# Reshaping a nanobody interface on an actinomycete ABM domain protein

The nanobody covers a mostly helical surface of an ABM domain-containing protein from Actinomycetes, where arginines flank a hydrophobic patch beside some strand residues.

Target: MLLVCGFTVPDAETAEFTAQANRSIELLTAQQGCQRALLGHSADEPTQWVLTVEFASVVAYRRAMSPFDVREHVIPFLSRGEAAAYEVVADATDGHVQQHTSVIATDAATVRPSDASGPATPRP

Starting nanobody: QLQLVESGGGLVQAGGSLRLSCTASGSFRLMGWFRQGPGKEREFVAYIFLEDGSIYYADSVKGRFTISRDNAKNTLYLQMNSLKSEDTAVYYCAATLRDYPVQFVWGKGTRVTVSS

The predicted pose of the binder on its target:
Amino acid sequence: MLLVCGFTVPDAETAEFTAQANRSIELLTAQQGCQRALLGHSADEPTQWVLTVEFASVVAYRRAMSPFDVREHVIPFLSRGEAAAYEVVADATDGHVQQHTSVIATDAATVRPSDASGPATPRP
Amino acid sequence: QLQLVESGGGLVQAGGSLRLSCTASGSFRLMGWFRQGPGKEREFVAYIFLEDGSIYYADSVKGRFTISRDNAKNTLYLQMNSLKSEDTAVYYCAATLRDYPVQFVWGKGTRVTVSS
């Protein structure tokens, strides 16, 4: 499971942003089944940042969002950006590709955020 | 179908009160209020974690704002008291689904203007 969150951060807010990002990364990577987190700063767009977080499973991803410290510090931080979750369907190491069966795609009864009828990104 | 519809925004004098409402359709994990002031980024205001009813507030609103929910009507409220000019913003109702705990679904927003 791959969580991807993009952020637009003014240059003046970089120190405050990275402090919140580092706190969120510490809390998330302490969760069982959280494998890796990366904070990227765009090489092309100085205000653009990305957080990527890898989880061993969909269950690990969903459980990681329930601890009190994650609810208090991480969820408000992620709400500053645009989060998208991806089920990993393939990975590769040293040229060897491994395919994975999708669990989410087999549950046609599950309501998804993309099924919402409101605006995806609110703007004043 | 997932919908969030806000109401209750308006013009109010500093020190006054407003109550925002959000009518929701769907089953959510988290419901909350966020706001975007003029020329500012969207910021967290308050949310309820629906599994256990725990409530979280931004420091800037603690003691002045109260979030609540009517489970039977799937309606979220924000009682805003002791309003200040810095509370002027478009207020958004937002929620996440059980299976997508950090992917927010956003309402269209309701404008709150606090005159000094």
């Amino acid at each position: 499971m791959l969580l991807v969150c993009g952020f637009t951060v003014p240059d003046a807010e970089t120190a405050e942003f990275t402090a919140q990002a580092n706190r969120s990364i510490e809390l998330l990577t302490a969760q069982q089944g959280c494998q890796r987190a990366l904070l990227g700063h765009s090489a092309d767009e100085p205000t653009q940042w990305v957080l990527t977080v890898e989880f061993a499973s969909v269950v690990a991803y969903r459980r990681a969002m329930s601890p009190f410290d994650v609810r208090e510090h991480v969820i408000p931080f992620l709400s500053r950006g645009e989060a998208a979750a991806y089920e990993v369907v393939a990975d590769a190491t040293d040229g060897h590709v491994q395919q994975h069966t999708s669990v989410i795609a087999t549950d046609a009864a599950t309501v998804r955020p993309s099924d919402a009828s409101g605006p995806a990104t609110p703007r004043p | 179908q997932l919908q969030l519809v806000e109401s209750g925004g308006g013009l109010v004098q500093a020190g006054g009160s407003l109550r925002l409402s959000c009518t929701a359709s769907g089953s959510f994990r988290l419901m909350g209020w966020f706001r975007q002031g003029p020329g500012k980024e969207r910021e967290f205001v308050a949310y309820i974690f629906l599994e256990d009813g725990s409530i979280y507030y931004a420091d800037s609103v603690k003691g002045r704002f109260t979030i609540s929910r009517d489970n039977a009507k799937n309606t979220l409220y924000l009682q805003m008291n002791s309003l200040k000019s810095e509370d002027t913003a478009v207020y958004y109702c937002a929620a996440t689904l059980r299976d997508y705990p950090v992917q927010f679904v956003w309402g269209k927003g309701t404008r709150v203007t606090v005159s000094s």

Numbering is sequential along each chain and follows no antibody scheme. All structures and binding outcomes here are predictions from modelled interfaces, not measurements.

At the start, the binder's CDR3 lies across target Y61, R62 and M65, its CDR2 gathers around target R71, and its framework meets target P76, S79 and E82. Each mutant is made from the incumbent, the best design so far, and compared with it.

## 1. L30W/S54P

Binder L30 in CDR1 rests on target I75, and S54 in CDR2 hydrogen-bonds to target R71. Predicted binding is sharply reduced. The mutant cannot be placed reliably, so there are no contacts to interpret. Tryptophan may crowd the interface, or proline may distort the loop.

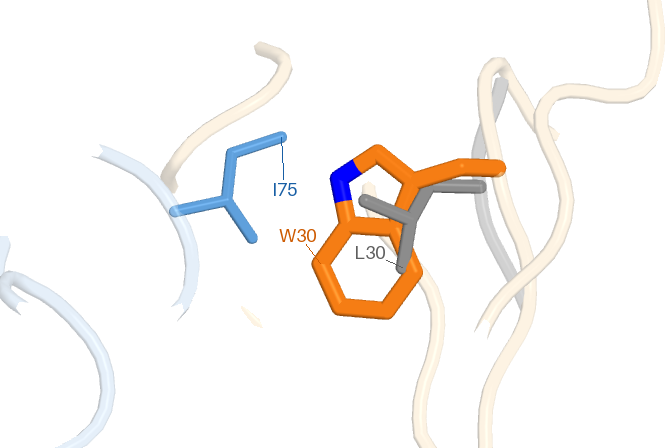
L30W beside target I75, with the old side chain gray, the new one orange and the target blue. Only one of the repeated predictions is pictured each time, with dashes for its possible hydrogen bonds; the description keeps to bonds found in a majority of the models.

## 2. M31I/V102A

Binder M31 makes no consistent target contact, while V102 in CDR3 sits against target L3, M65 and L78. Predicted binding improves, and this mutant becomes the incumbent. A102 trades L78 for Y61, to which its backbone also hydrogen-bonds, and binder R42 gains a bond to the target G81 backbone. The smaller side chain probably lets the loop settle closer, although M31I may contribute.

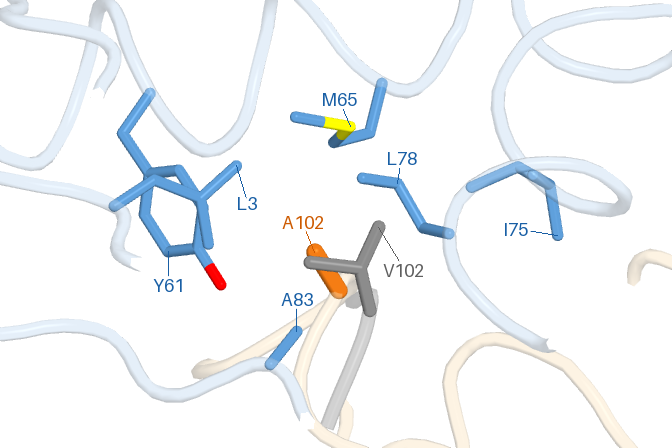
V102A among target L3, Y61, M65, I75, L78 and A83.

## 3. E51S/Y100N/Q103V

In the incumbent, E51 in CDR2 grazes target S66. In CDR3, Y100 brushes target Y61 and I104, and Q103 lies on target A84. The modelled interaction gets stronger, so all three substitutions are kept. N100 hydrogen-bonds to Y61, V103 covers A83 as well as A84, and S51 has no regular partner. A short amide plausibly suits the tyrosine, and valine the small nonpolar alanines.

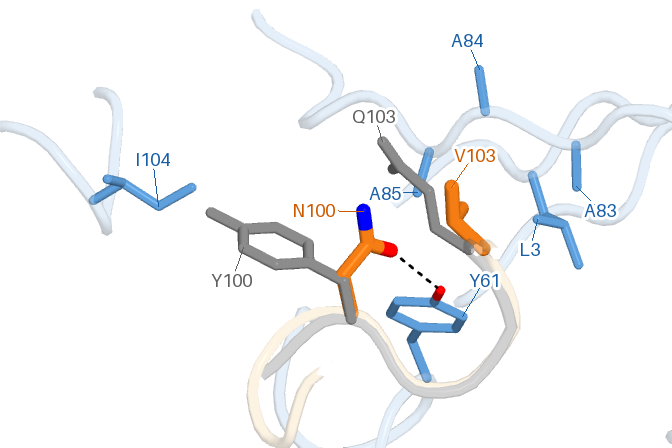
Q103V and Y100N with target L3, Y61, A83, A84, A85 and I104.

## 4. Y47W/Y56F/V103T

Binder Y47 hydrogen-bonds to the target R71 backbone and touches I75. Binder Y56 lies on target F68, R71 and E72, and V103 on target A83 and A84. This is a much poorer predicted binder. F56 keeps its partners and T103 bonds to the A83 backbone, but W47 and binder R42 lose their bonds to target backbone. The larger ring at 47 may shift how the framework sits.

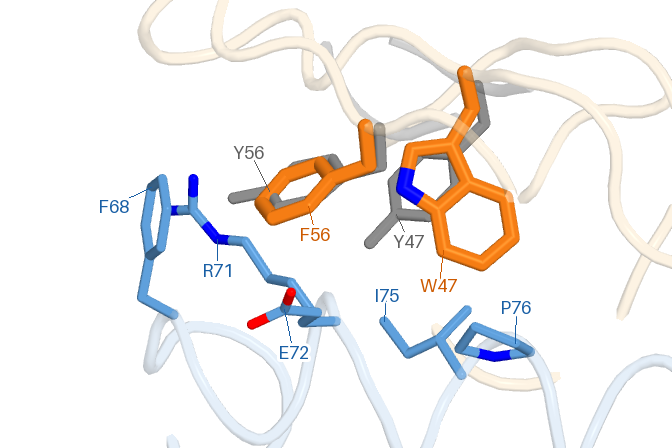
Y56F and Y47W against target F68, R71, E72, I75 and P76.

## 5. S54R/Y56V/P101A

Binder S54 and Y56 both engage target R71, while P101 in CDR3 nestles against target Y61, R62 and M65. Predicted binding falls steeply. R54 brings a positive charge close to R71, V56 no longer reaches that arginine, and binder D99 and N100 lose hydrogen bonds beside A101. Repulsion and a looser CDR3 are both likely costs.

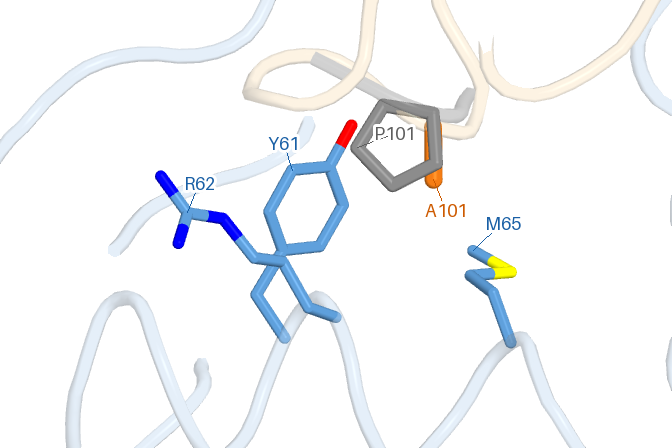
P101A with target Y61, R62 and M65.

## 6. L30M/Y56S/P101L

The old binder side chains cover target I75 (L30), F68, R71 and E72 (Y56), and Y61, R62 and M65 (P101). Replacing them is predicted to be very harmful. M30 still meets I75, but S56 only skims E72 and L101 retains just M65. Backbone bonds from binder D99 and A102 also vanish, suggesting that proline helps position its neighbours.

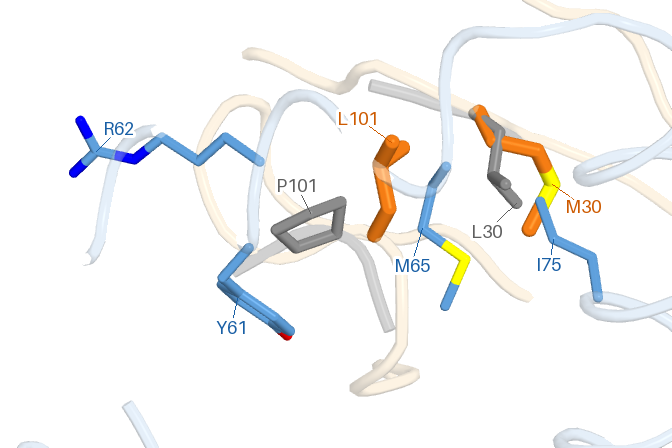
P101L and L30M near target Y61, R62, M65 and I75.

## 7. D52N/R98G

Binder D52 in CDR2 forms a salt bridge with target R71, whereas R98 in CDR3 has only glancing contact with target R62. The modelled interaction becomes much weaker. Neutral N52 hardly engages R71, and binder S54 loses its bond there too. The missing charge is the simplest explanation, though glycine could also slacken CDR3.

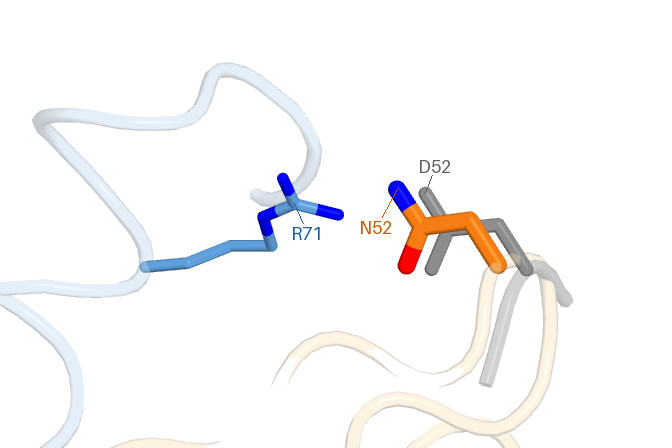
D52N beside target R71.

## 8. R29Y/Y56R/P101L

Binder R29 in CDR1 hydrogen-bonds to target S66 and the R62 backbone. Y56 leans on the target's R71 region and P101 on its M65 region. The combination is predicted to diminish binding greatly. Y29 finds the M65 backbone and R71, but R56 holds only E72, and binder S54 and D99 lose hydrogen bonds. Both CDR2 and CDR3 appear disturbed.

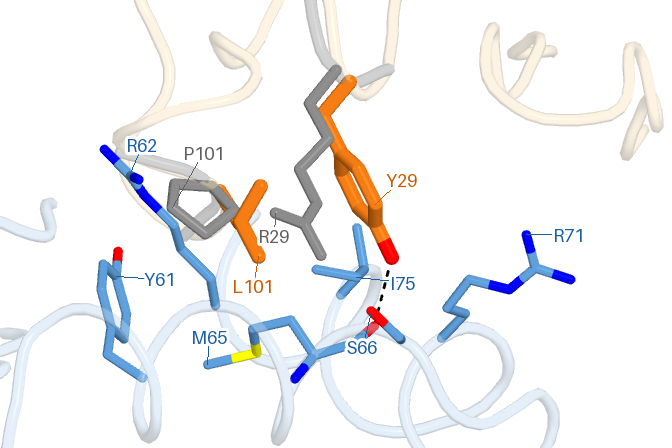
P101L and R29Y with target Y61, R62, M65, S66, R71 and I75.

## 9. R29W/R98E/P101I

All three binder positions border target R62: R29 bonds to its backbone, R98 brushes it and P101 presses against it. Predicted binding is far weaker. I101 keeps proline's partners and W29 lies on target M65 and I75, yet binder R42 loses its salt bridge to target E82. The added bulk may tilt the nanobody.

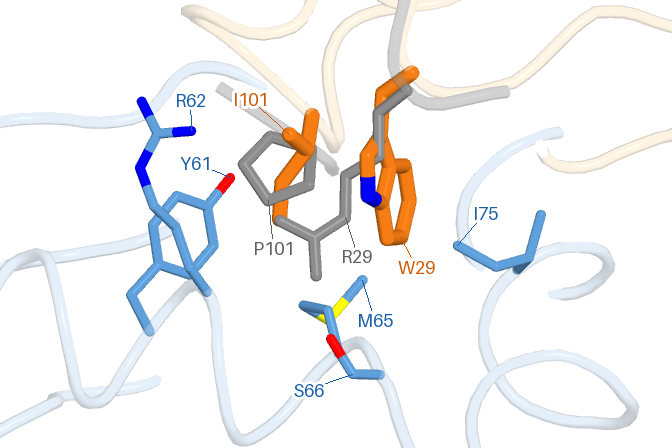
P101I and R29W among target Y61, R62, M65, S66 and I75.

## 10. R29S/N100Y/A102V

Binder R29 bonds to target R62 and S66, while N100 and the A102 backbone bond to target Y61. The result is a far poorer predicted binder. S29 finds no lasting partner, and the starting residues, restored at 100 and 102, lose the Y61 bonds. This supports a preference for compact residues there, although R29S confounds the comparison.

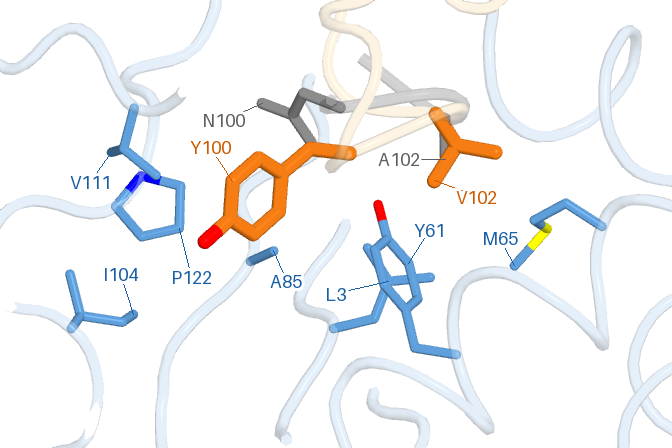
A102V and N100Y with target residues including L3, Y61, M65 and A85.

## 11. D52P/P101V

Binder D52 pairs with target R71, and P101 fits against target Y61, R62 and M65. Predicted binding drops heavily, and no dependable arrangement of the complex emerges. Removing the acid while changing backbone constraints in two loops is a possible cause.

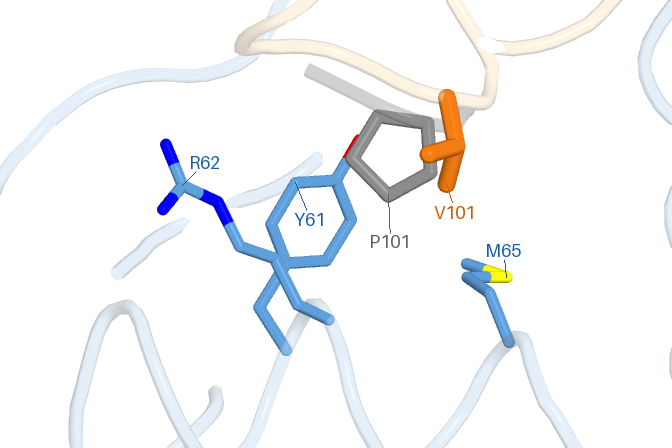
P101V next to target Y61, R62 and M65.

## 12. Y56V/D99N

Binder Y56 spans target F68, R71 and E72, and D99 in CDR3 holds target R62 through a salt bridge and a backbone hydrogen bond. The modelled interaction weakens markedly. N99 still hydrogen-bonds to R62 but cannot pair charges, and V56 reaches only E72. Either loss could account for the result.

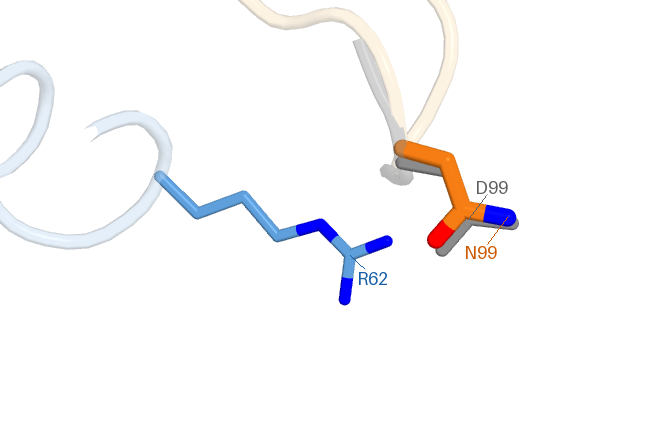
D99N beside target R62.

## 13. L30F/F49N/Y56M

Binder L30 touches target I75, F49 in CDR2 touches target S66 and R71, and Y56 also borders R71. These substitutions are predicted to be strongly harmful. Local contacts explain little, since F30 adds M65 and R71, N49 keeps R71, and M56 keeps tyrosine's partners. The cost may lie farther off, where binder R42 releases target G81 and E82.

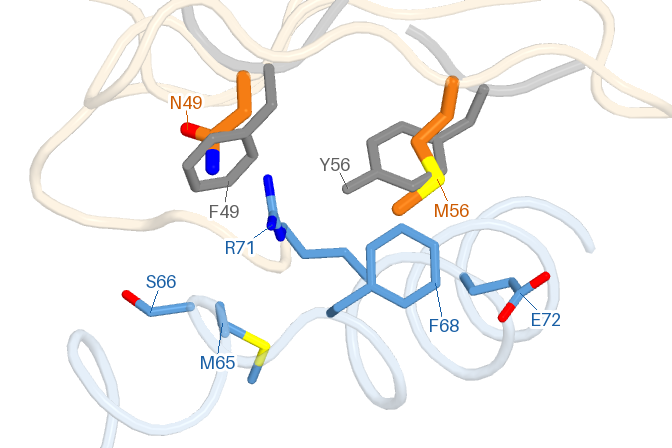
Y56M and F49N with target M65, S66, F68, R71 and E72.

## 14. R98Y/D99Y/P101F

In this stretch of CDR3, R98 skims target R62, D99 forms the salt bridge to it, and P101 sits alongside. Predicted binding is greatly reduced. Y99 touches R62 without balancing its charge, Y98 has no stable contact, and binder R29 loses its hydrogen bonds. Aromatic bulk seems a poor replacement for a compact, charge-matched loop.

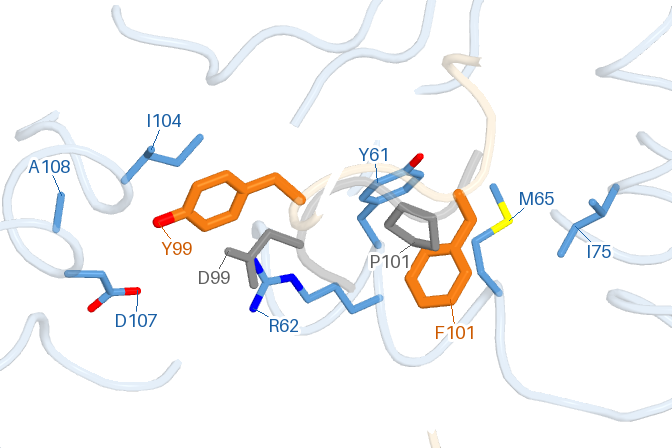
P101F and D99Y with target residues including Y61, R62, M65 and I75.

## 15. R29F/F49V/S54G

Binder R29 bonds to target R62 and S66, F49 lies against target S66 and R71, and S54 bonds to R71. Predicted binding is essentially unchanged, and the incumbent stays. F29 rests on target M65, V49 still meets R71, and G54 loses contact. Either the hydrogen bonds from 29 and 54 are dispensable or the new nonpolar contacts offset them.

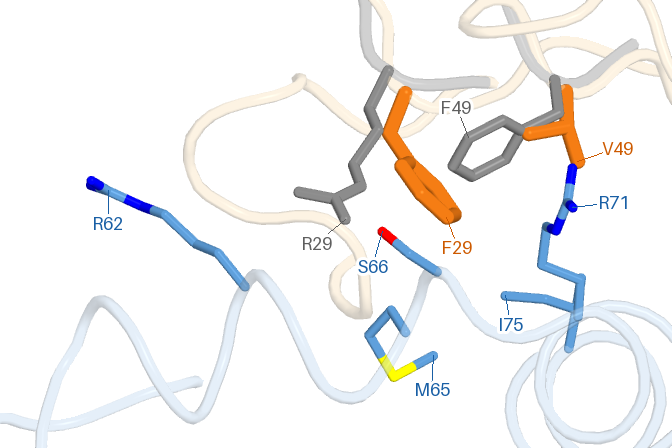
R29F and F49V near target R62, M65, S66, R71 and I75.

## 16. F28L/R29F/L97T

Binder F28 in CDR1 and L97 in CDR3 have no persistent target contacts in the incumbent, while R29 bonds to target R62 and S66. The set is predicted to boost binding and is carried forward. F29 again lies on target M65, binder S51 gains a hydrogen bond to target R71, and Y47 reaches target P76. A phenyl ring suits methionine, but L28 and T97 may help indirectly by adjusting the loops.

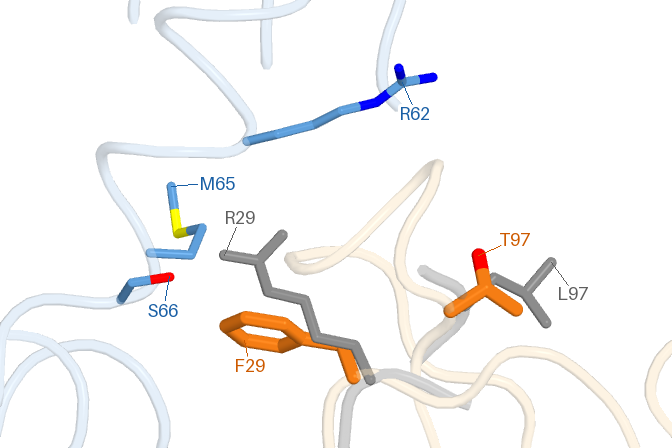
R29F and L97T with target R62, M65 and S66.

## 17. F49M/Y56F/P101E

In the new incumbent, F49 touches target R71, Y56 touches target R71 and E72, and P101 meets target Y61, R62 and M65. The modelled interaction is much weaker. M49 and F56 keep those contacts, but E101 leaves Y61, and binder D99 and S54 lose hydrogen bonds. Despite the nearby R62, glutamate probably cannot replace proline's shape.

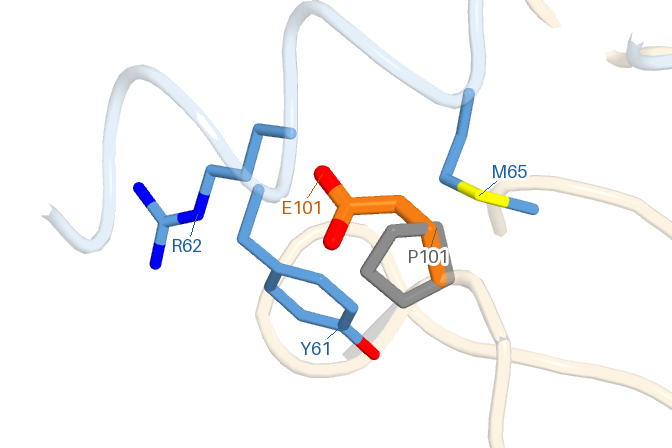
P101E against target Y61, R62 and M65.

## 18. L30T/F104L

Binder L30 contacts target I75, and F104 in CDR3 covers target L78 and S79. This mutant is a poorer predicted binder. T30 lets go of I75 and L104 of L78, while binder S51, S54 and Y56 disengage from target R71. The smaller side chains probably leave the hydrophobic patch underfilled.

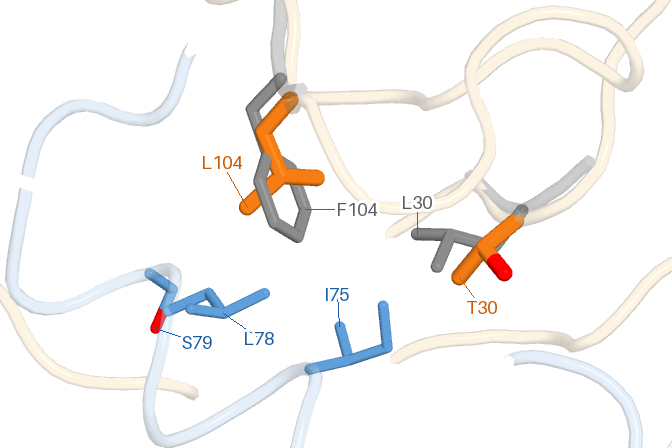
F104L and L30T with target I75, L78 and S79.

## What the target wants from a binder

The best design is mutant 16, a far better predicted binder than the start. It carries F28L/R29F/M31I/E51S/L97T/Y100N/V102A/Q103V.

Final nanobody: QLQLVESGGGLVQAGGSLRLSCTASGSLFLIGWFRQGPGKEREFVAYIFLSDGSIYYADSVKGRFTISRDNAKNTLYLQMNSLKSEDTAVYYCAATTRDNPAVFVWGKGTRVTVSS

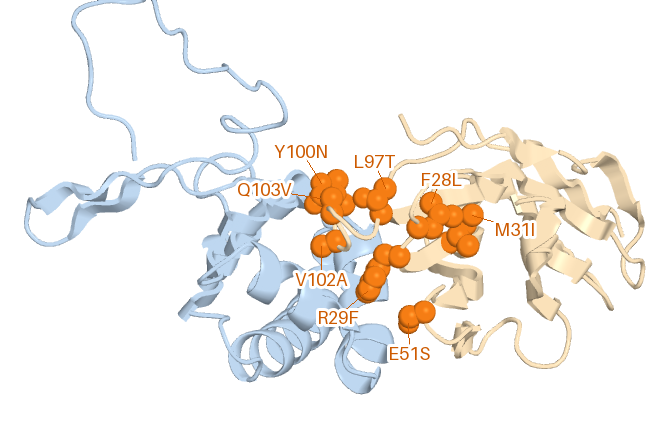
The final complex, with the target pale blue, the binder pale orange and side chains that differ from the start as orange spheres.

No substitution was tested alone, so the preferences at each position are inferences. The predictions favor an acid facing each flanking arginine: binder D52 for target R71 and binder D99 for target R62. Around R71 they also favor keeping the binder's tyrosines at 47 and 56, whereas 49 and 54 accepted valine and glycine in one combination. Binder R42 was never substituted, but its salt bridge to target E82 looks worth preserving.

Against target Y61 and M65, the favored CDR3 is compact, with a hydrogen-bonding asparagine at 100, proline at 101 and alanine at 102. Nonpolar binder side chains complete the fit, with F29 on target M65, L30 on I75, V103 on A83 and A84, and F104 on L78.

The predictions argue against neutralizing either aspartate, placing positive charge beside target R71, or crowding CDR3 with large residues. Every mutant that replaced binder Y56 or P101 had much weaker predicted binding, even when the new side chain touched the same target residues.